# Binding a greasy groove with two acids at its edge

The target is an SGNH hydrolase-type esterase domain from an Acidobacteriota bacterium. The site considered here poses a mixed problem. Much of it is greasy: leucines, prolines, a valine and a phenylalanine, spread over loops and strands. Close by sit two acids, E121 and D125, and stretches of loop whose backbone can hydrogen-bond. A binder has to cover the grease without ignoring the charge. The one tested here is a 63-residue helical minibinder.

Every structure and every verdict below is computed; none comes from a binding measurement.

Target sequence: MGMRGTRRACSAHDSSRGGGACAAALTASLALLAACSSGGGSSTTPTSPSPPAQNAPVVYTAIGASDAAGVGASVPCLPLATSCRESTAYVGLIQRRLAETRTVALLNLALPGGVLGPDIEAIGDELGRNIPGNFLTQLAPFVPPTTTLVTIFAGGNDTNTLALAVAAGRGGADPSSFVAQQVQGFARDYGRLIDSIRARAPGAFIVVANLPNFGALPYLEGRPVAERRIVQDIAVRLTREAINPLSSRVPVVDLMCEPRSYQPGTYSPDGFHPSDQGYALVAETFLQAITSGTAPAPPSSCAAMTLVG

Starting binder: TKEEFRKRMREVLSKDKDLSDEEIEEIIDEFMKLQEKHGIDMELMLIGNLSPRMVKQLVKFYR

Folding the sequences together gives this model.
């Protein structure tokens, strides 16, 4: 008798031809949206905050060093300032742009000469550098719990401190291994900084910048190529191996591969700190991520990473 | 208040054994002038985890 096959095959054929159930499954876009809603309900802690809504009040905390203070700008944004609306530095430019549509409370946690974490601070101390402190243990505790926006620009003093350490003989016959170790520590401390900020200010949208190739900047013009390459190697490795991987957690805005980072007018007369033009670039780069809520992952490589060779 | 701020700054700066009492008062006076000139929030300084090096750098930067 025609017992032909498995009962499942016949049921499957009938089910696949049933218009009502298949039609409900074909509204997968609605089901996908419903699934996202379910996921959202379970994610009170692990999800990253959204950027402040376009008209919502902003509580902006900036974290950085001399760049956040506006060294090289016509009008700086002083450390611990609560308003920088006249500033030509990037913190003030961000505050002013956002204030066009909403109230912006500012706290500028700028520490000129500061480094990201305590390990590089200790290296700087051993070298006789006057490192005033670090962001992880000394700035993060100042972040107000009501903060809704954080910008972080860190790594310039870290780069210069590590370059000086290599020049002073750290790592002996293997300075590349010393640098690799410090880059790994910087990556961990940056992750801890983000965790500390999120613990204090769970509503904060956090945006970080990577580094330009400091080895290619005017402050090193006229230095031996070997010395400039050490600075380049450190800045590129901090960018590629420590900062850019944070793009899985927070928007990372790209200064390394931005061609305007290497224009003559981008730097102030000291050749290291931005000019007003350079600060406008930094502010624009942050604002693109702040207004869109995202940034493309920085390139894994670019011509800028080998400007010194 | 100004009195609370000065008291806190003395506590922080006294941790630097290289600073005399006179030098400490001079640093505090300079910082208070900077606050008046630039609108630095003294109450924030009362809350945070300050160090002598942080205070000296802030004063030095805005001299």
């Amino acid at each position: 008798m025609g017992m032909r096959g498995t009962r499942r095959a016949c049921s499957a054929h009938d089910s696949s031809r049933g218009g009502g159930a298949c039609a409900a499954a074909l509204t997968a876009s609605l089901a996908l949206l419903a699934a996202c809603s379910s996921g959202g309900g379970s994610s009170t802690t692990p999800t990253s905050p959204s950027p402040p809504a376009q008209n919502a009040p902003v509580v902006y905390t900036a974290i950085g060093a001399s760049d956040a203070a506006g060294v090289g700008a016509s009008v700086p944004c002083l450390p611990l300032a609560t308003s920088c609306r006249e500033s030509t530095a990037y913190v003030g430019l961000i505050q002013r742009r956002l204030a066009e549509t909403r109230t912006v409370a500012l706290l500028n946690l700028a520490l000129p000469g500061g480094v990201l974490g305590p390990d590089i601070e200790a290296i700087g101390d051993e070298l006789g550098r006057n490192i005033p402190g670090n962001f992880l243990t000394q700035l993060a505790p100042f972040v107000p719990p009501t903060t809704t926006l954080v910008t972080i620009f860190a790594g310039g003093n870290d780069t210069n401190t590590l370059a000086l350490a290599v020049a002073a003989g750290r790592g002996g016959a293997d300075p590349s291994s010393f640098v690799a170790q410090q880059v790994q520590g910087f990556a961990r401390d940056y992750g801890r900084l983000i965790d500390s900020i999120r613990a204090r200010a769970p509503g904060a949208f956090i945006v970080v910048a990577n580094l330009p190739n400091f080895g290619a900047l005017p402050y090193l013009e006229g230095r031996p190529v070997a010395e400039r390459r050490i600075v380049q190697d450190i800045a590129v490795r901090l960018t590629r191996e420590a900062i850019n991987p944070l793009s899985s957690r927070v928007p990372v805005v790209d200064l390394m591969c931005e061609p305007r980072s290497y224009q003559p007018g981008t730097y102030s007369p000291d050749g290291f700190h931005p000019s007003d033009q350079g600060y406008a670039l930094v502010a624009e780069t942050f604002l693109q991520a702040i207004t869109s809520g995202t940034a493309p992952a920085p390139p894994s490589s670019c011509a800028a990473m080998t400007l010194v060779g | 208040t100004k009195e609370e701020f000065r008291k806190r700054m003395r506590e922080v700066l006294s941790k630097d054994k290289d600073l005399s009492d006179e030098e400490i008062e001079e640093i505090i006076d300079e910082f208070m002038k900077l606050q008046e000139k630039h609108g630095i929030d003294m109450e924030l300084m009362l809350i945070g985890n300050l160090s002598p090096r942080m205070v000296k750098q802030l004063v030095k930067f805005y001299r």

Each mutant is compared with the working design, meaning the best one so far. At the outset, the model cannot place the binder on the target with confidence, so its contacts can't be read reliably.

## 1. L50F: a larger loop side chain

L50 sits in the loop before the binder's last helix. L50F trades a leucine for a bulkier, aromatic phenylalanine. What L50 touches is unclear, because the placement is uncertain.

In the computational model, does L50F tighten or loosen the complex with the target?

Neither: the predicted binding is about the same, and the working design stays as it was. The mutant has no trustworthy placement either, so the contacts can't say why. Both side chains are hydrophobic, which may be why little changes.

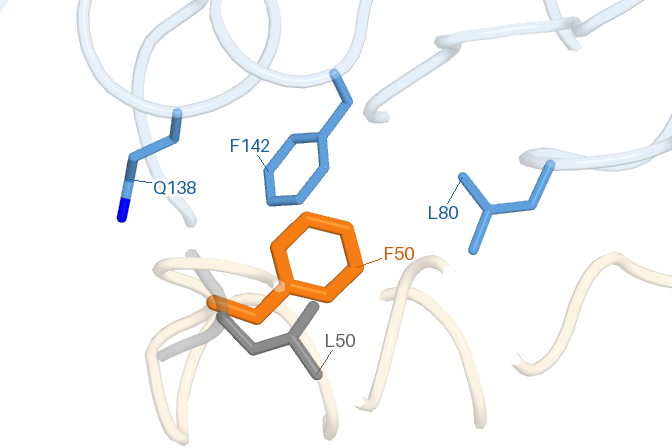
Close-up of L50F, with the old side chain in gray, the new one in orange and target residues L80, Q138 and F142 in blue. In every panel, a dashed line is a polar contact in that particular model; the text follows the consensus of the predictions, so the two can differ.

## 2. R53E: reversing a charge

R53 lies near the start of the last helix. R53E replaces its positive charge with a negative one. The contacts of R53 are still unresolved.

Would the R53E mutant be a stronger or a weaker candidate for binding the target?

Weaker, by the model's prediction, so R53 stays. No dependable contacts appear for E53. A plausible reason is charge: this site contains two acids, which would repel a glutamate nearby.

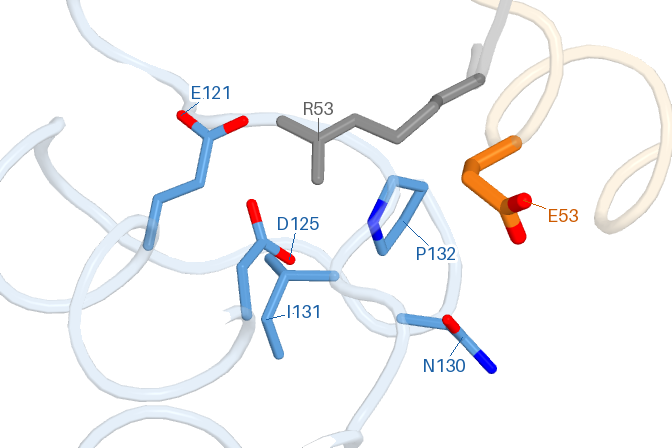
Close-up of R53E, with target residues E121, D125, N130, I131 and P132.

## 3. Y62E: an aromatic ring for an acid

Y62 is near the end of the last helix. Y62E removes a large aromatic side chain and puts in a smaller, charged one. Again, the old residue's partners are uncertain.

We need a binder at least as good as the working design. Does Y62E clear that bar?

Yes, it is predicted to match it, though not to beat it, and the working design is kept. With neither version confidently placed, the contacts don't explain the tie.

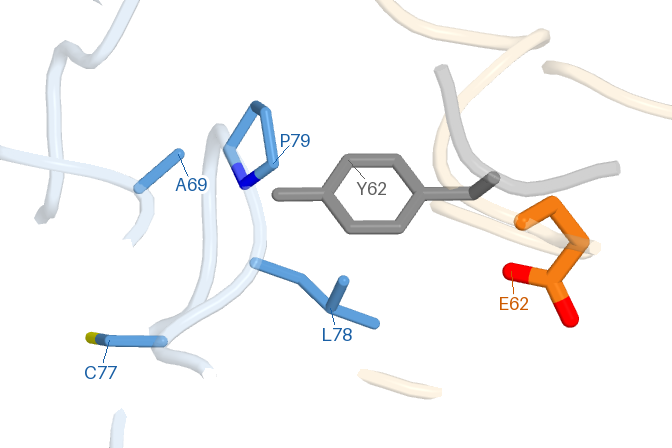
Close-up of Y62E, with target residues A69, C77, L78 and P79.

## 4. R53N: charge removed, not reversed

Back at position 53, R53N swaps arginine for a shorter, neutral asparagine. The working design still offers no reliable view of what R53 touches.

Better, worse or a tie?

Worse, in the model's estimate, and R53 stays once more. N53 has no confident contacts to inspect. Asparagine lacks both the positive charge and the reach of arginine, and either loss could matter.

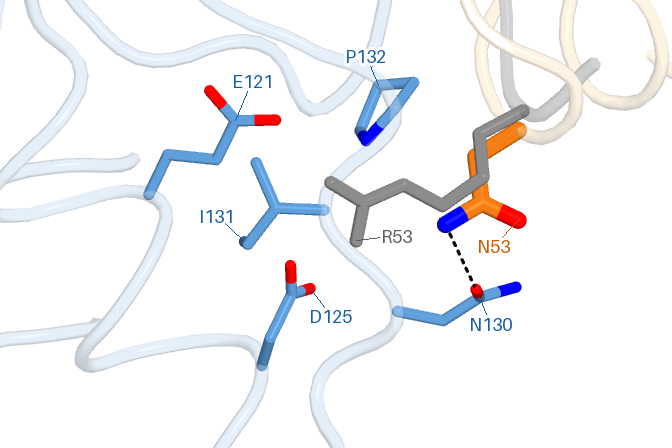
Close-up of R53N in the early working design, with target residues E121, D125, N130, I131 and P132.

## 5. D41Y: an acid for an aromatic ring

D41 sits in the loop leading into the third helix. D41Y exchanges a small, negatively charged side chain for a large aromatic one. The contacts of D41 are unknown.

Does this edit tighten or loosen the modelled complex?

It tightens it, and by a large margin. D41Y is carried forward. The binder now has a placement that can be read, yet Y41 itself makes no lasting contact with the target. The contacts therefore don't explain the gain.

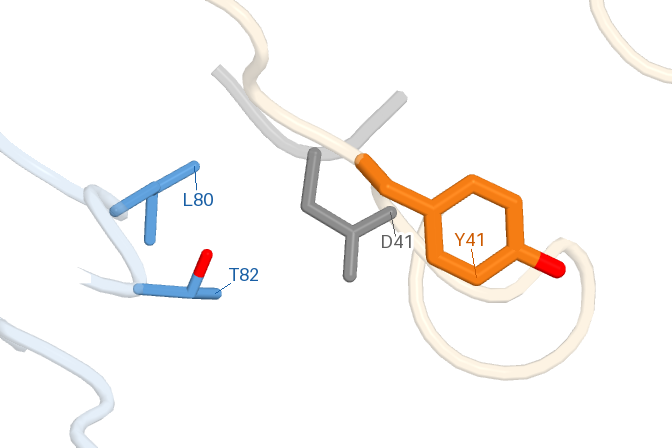
Close-up of D41Y, with target residues L80 and T82.

## 6. M45K: a greasy side chain for a charged one

M45 is in the third helix and has no steady contact with the target. M45K replaces this flexible, hydrophobic residue with a positively charged lysine.

Is the mutant a stronger or a weaker candidate?

Stronger, the model predicts, and M45K joins the working design. K45 makes no steady contact either, so the source of the improvement isn't visible at the interface. One possibility is that lysine is simply more comfortable than methionine where it faces water.

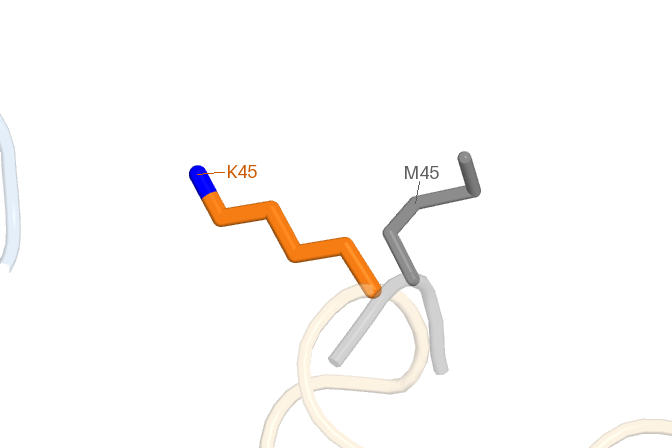
Close-up of M45K, where no target residue is close enough to be drawn.

## 7. N49M: a polar side chain for a greasy one

N49, at the end of the third helix, rests against the target's F142. N49M replaces a polar amide with a longer, hydrophobic side chain.

Does the mutant at least equal the working design?

Yes, and it is predicted to surpass it by far, so N49M is kept. M49 still meets F142 and now also reaches the target's L80 and L109. The binder shifts, and its L46 gains contact with L107. The likely reason is that methionine suits these hydrophobic neighbours better than asparagine does.

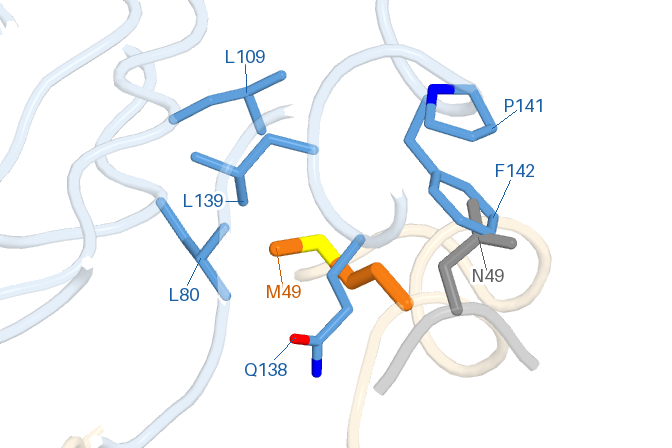
Close-up of N49M, with target residues L80, L109, Q138, L139, P141 and F142.

## 8. L58I: same grease, different shape

L58, in the last helix, presses against the target's P79. L58I keeps the side chain hydrophobic but moves its branch closer to the backbone.

Better, worse or a tie?

Far worse, by prediction, and L58 is retained. I58 still touches P79, but the binder shifts around it. L46 loses F142, I40 trades L80 for A81, and Q57 loses its hydrogen bond to the backbone of P112. New contacts from H38 and Y62 don't make up for this in the prediction. Since hydrophobicity barely changes, shape is the likelier culprit.

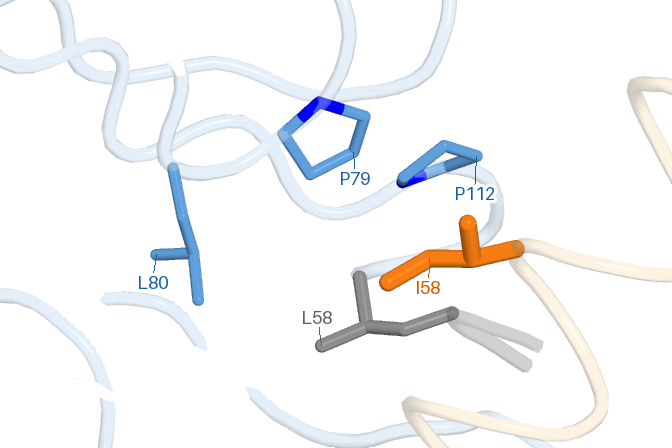
Close-up of L58I, with target residues P79, L80 and P112.

## 9. Q57E: a neutral amide for an acid

Q57, in the last helix, hydrogen-bonds to the backbone of the target's P112 and lies against P132. Q57E is almost the same size but negatively charged.

Does Q57E tighten or loosen the modelled complex?

It loosens it, so Q57 stays. E57 keeps its contact with P132 but loses the hydrogen bond at P112. The neutral amide probably suits that backbone spot better than a charged acid.

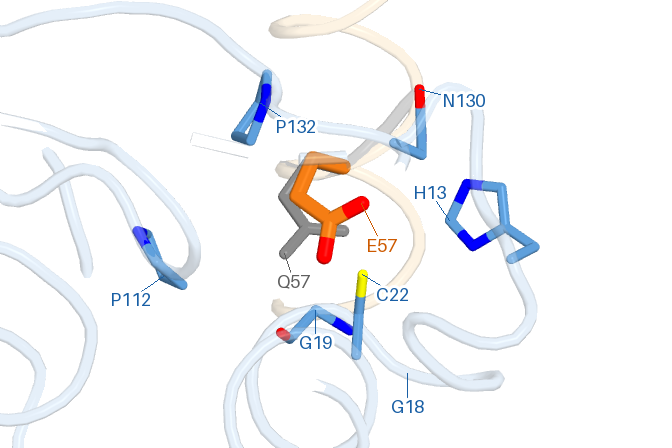
Close-up of Q57E, the old binder laid onto the new pose, with target residues H13, G18, G19, C22, P112, N130 and P132.

## 10. R53N: the same edit in a new setting

R53 can now be seen at work. It forms salt bridges with the target's E121 and D125, hydrogen-bonds to the backbone of I131 and touches P132. R53N is tried again, this time in the improved design.

Is this a stronger or a weaker candidate?

Much weaker, the model predicts, and R53 is kept. The mutant loses its confident placement, so N53 has no contacts to report. A neutral asparagine can't form salt bridges with the two acids, which probably accounts for much of the loss.

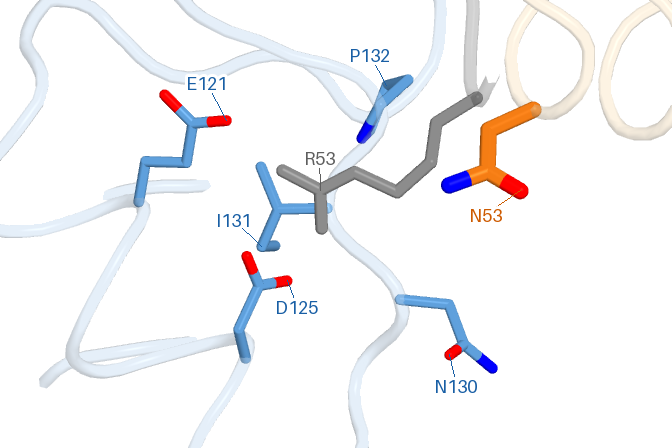
Close-up of R53N in the improved design, with target residues E121, D125, N130, I131 and P132.

## 11. F61E: an acid in place of a phenylalanine

F61, in the last helix, lies against the target's V71 and P112. F61E swaps its aromatic ring for a negative charge.

Does the mutant hold the level of the working design?

No, it is predicted to fall far short, and F61 remains. The confident placement disappears. Glutamate is a poor substitute for an aromatic ring beside valine and proline, which is the likely reason.

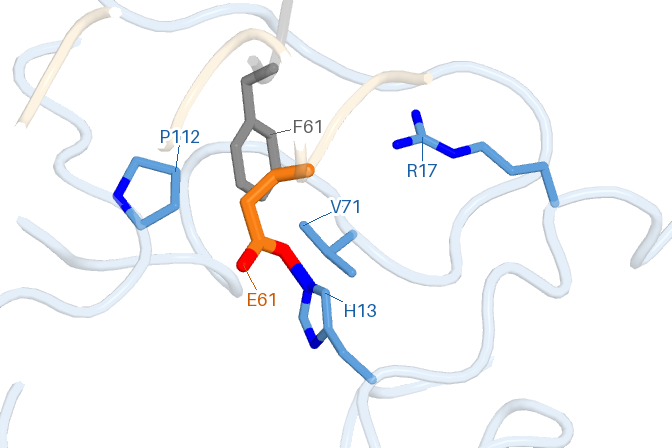
Close-up of F61E, with target residues H13, R17, V71 and P112.

## 12. R53Q: longer, but still neutral

R53 still holds E121, D125, the backbone of I131 and P132. R53Q brings in a side chain longer than asparagine but equally uncharged.

Better, worse or a tie?

Far worse, in the model's view, so R53 stays. Again no confident placement survives. The extra length doesn't rescue the mutant, which suggests that the missing charge matters.

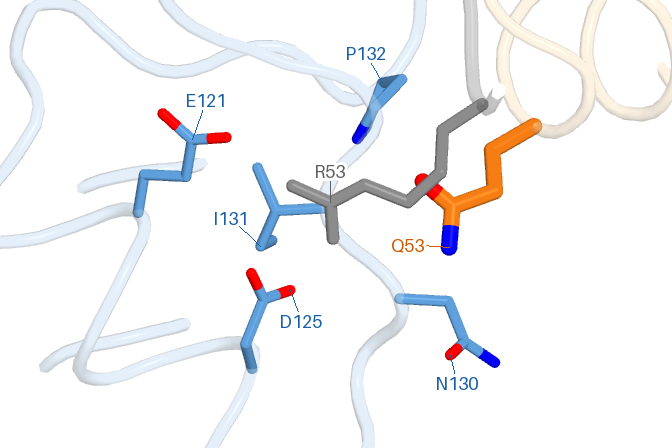
Close-up of R53Q, with target residues E121, D125, N130, I131 and P132.

## 13. R53K: one positive charge for another

With the same contacts at stake, R53K keeps the positive charge but changes the group that carries it.

Does this edit tighten or loosen the modelled complex?

Neither: predicted binding is about the same, and the working design keeps its arginine. K53 holds the salt bridge with D125, the hydrogen bond to the backbone of I131 and the contact with P132, losing only the salt bridge with E121. Keeping the charge appears to be enough.

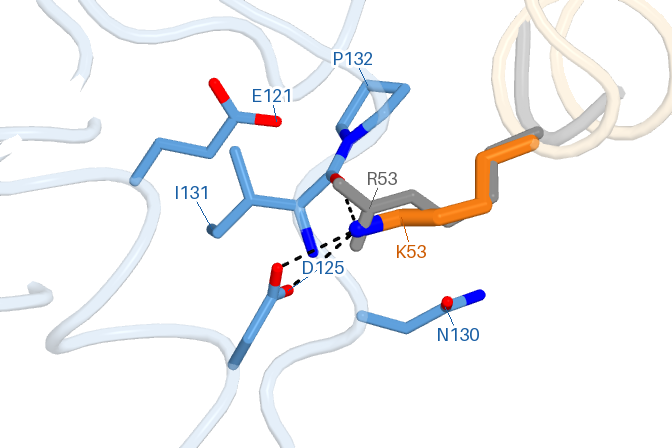
Close-up of R53K, with target residues E121, D125, N130, I131 and P132.

## 14. M49H: a ring in the greasy pocket

M49 touches the target's L80, L109 and F142. M49H replaces it with histidine, a more polar, aromatic side chain.

Would M49H be a stronger or a weaker candidate?

Much weaker, by prediction, and M49 stays. H49 touches P141 and F142 but loses both leucines, and L46 loses L107. Histidine's polarity probably fits this hydrophobic patch poorly.

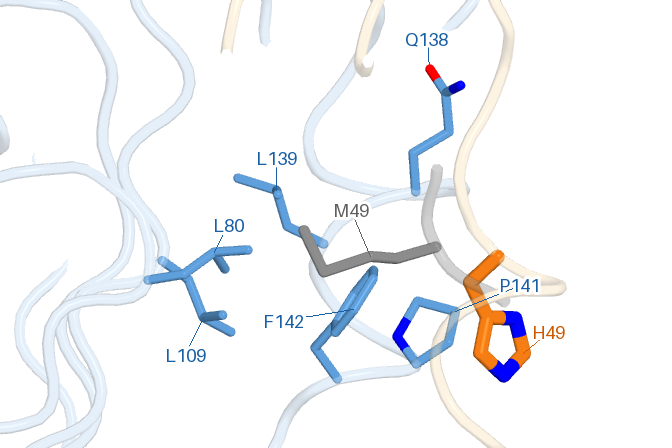
Close-up of M49H, with target residues L80, L109, Q138, L139, P141 and F142.

## The design that stands

The best design carries D41Y + M45K + N49M, and its predicted binding is far better than the starting binder's.

Final binder: TKEEFRKRMREVLSKDKDLSDEEIEEIIDEFMKLQEKHGIYMELKLIGMLSPRMVKQLVKFYR

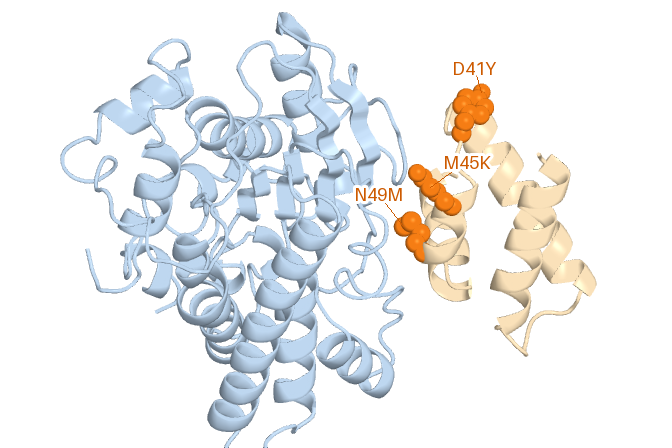
The whole final complex, with the target in pale blue, the binder in pale orange and the side chains that differ from the start as orange spheres.

## What this target wants from a binder

The predictions favor a greasy surface with one well-placed positive charge. M49 covers L80, L109 and F142, helped by L46 on L107 and F142. Both polar alternatives tried at 49, asparagine and histidine, score lower. F61 covers V71 and P112, where an acid is strongly disfavored. L58 meets P79, and even isoleucine is a poor swap there.

Position 53 needs a positive charge facing E121 and D125: arginine and lysine are predicted to do equally well, while glutamate, asparagine and glutamine all do worse. At 57, a neutral glutamine that can bond to the backbone of P112 is favored over an acid.

Some doubts remain. Y41 and K45 help in the model without any visible contact to explain it. Y62 touches L78 and P79 in the final model, but Y62E was tried only before the binder had a confident placement, as was L50F, so their ties may not carry over. What to avoid is clearer: acids at 53, 57 and 61, and polar side chains at 49.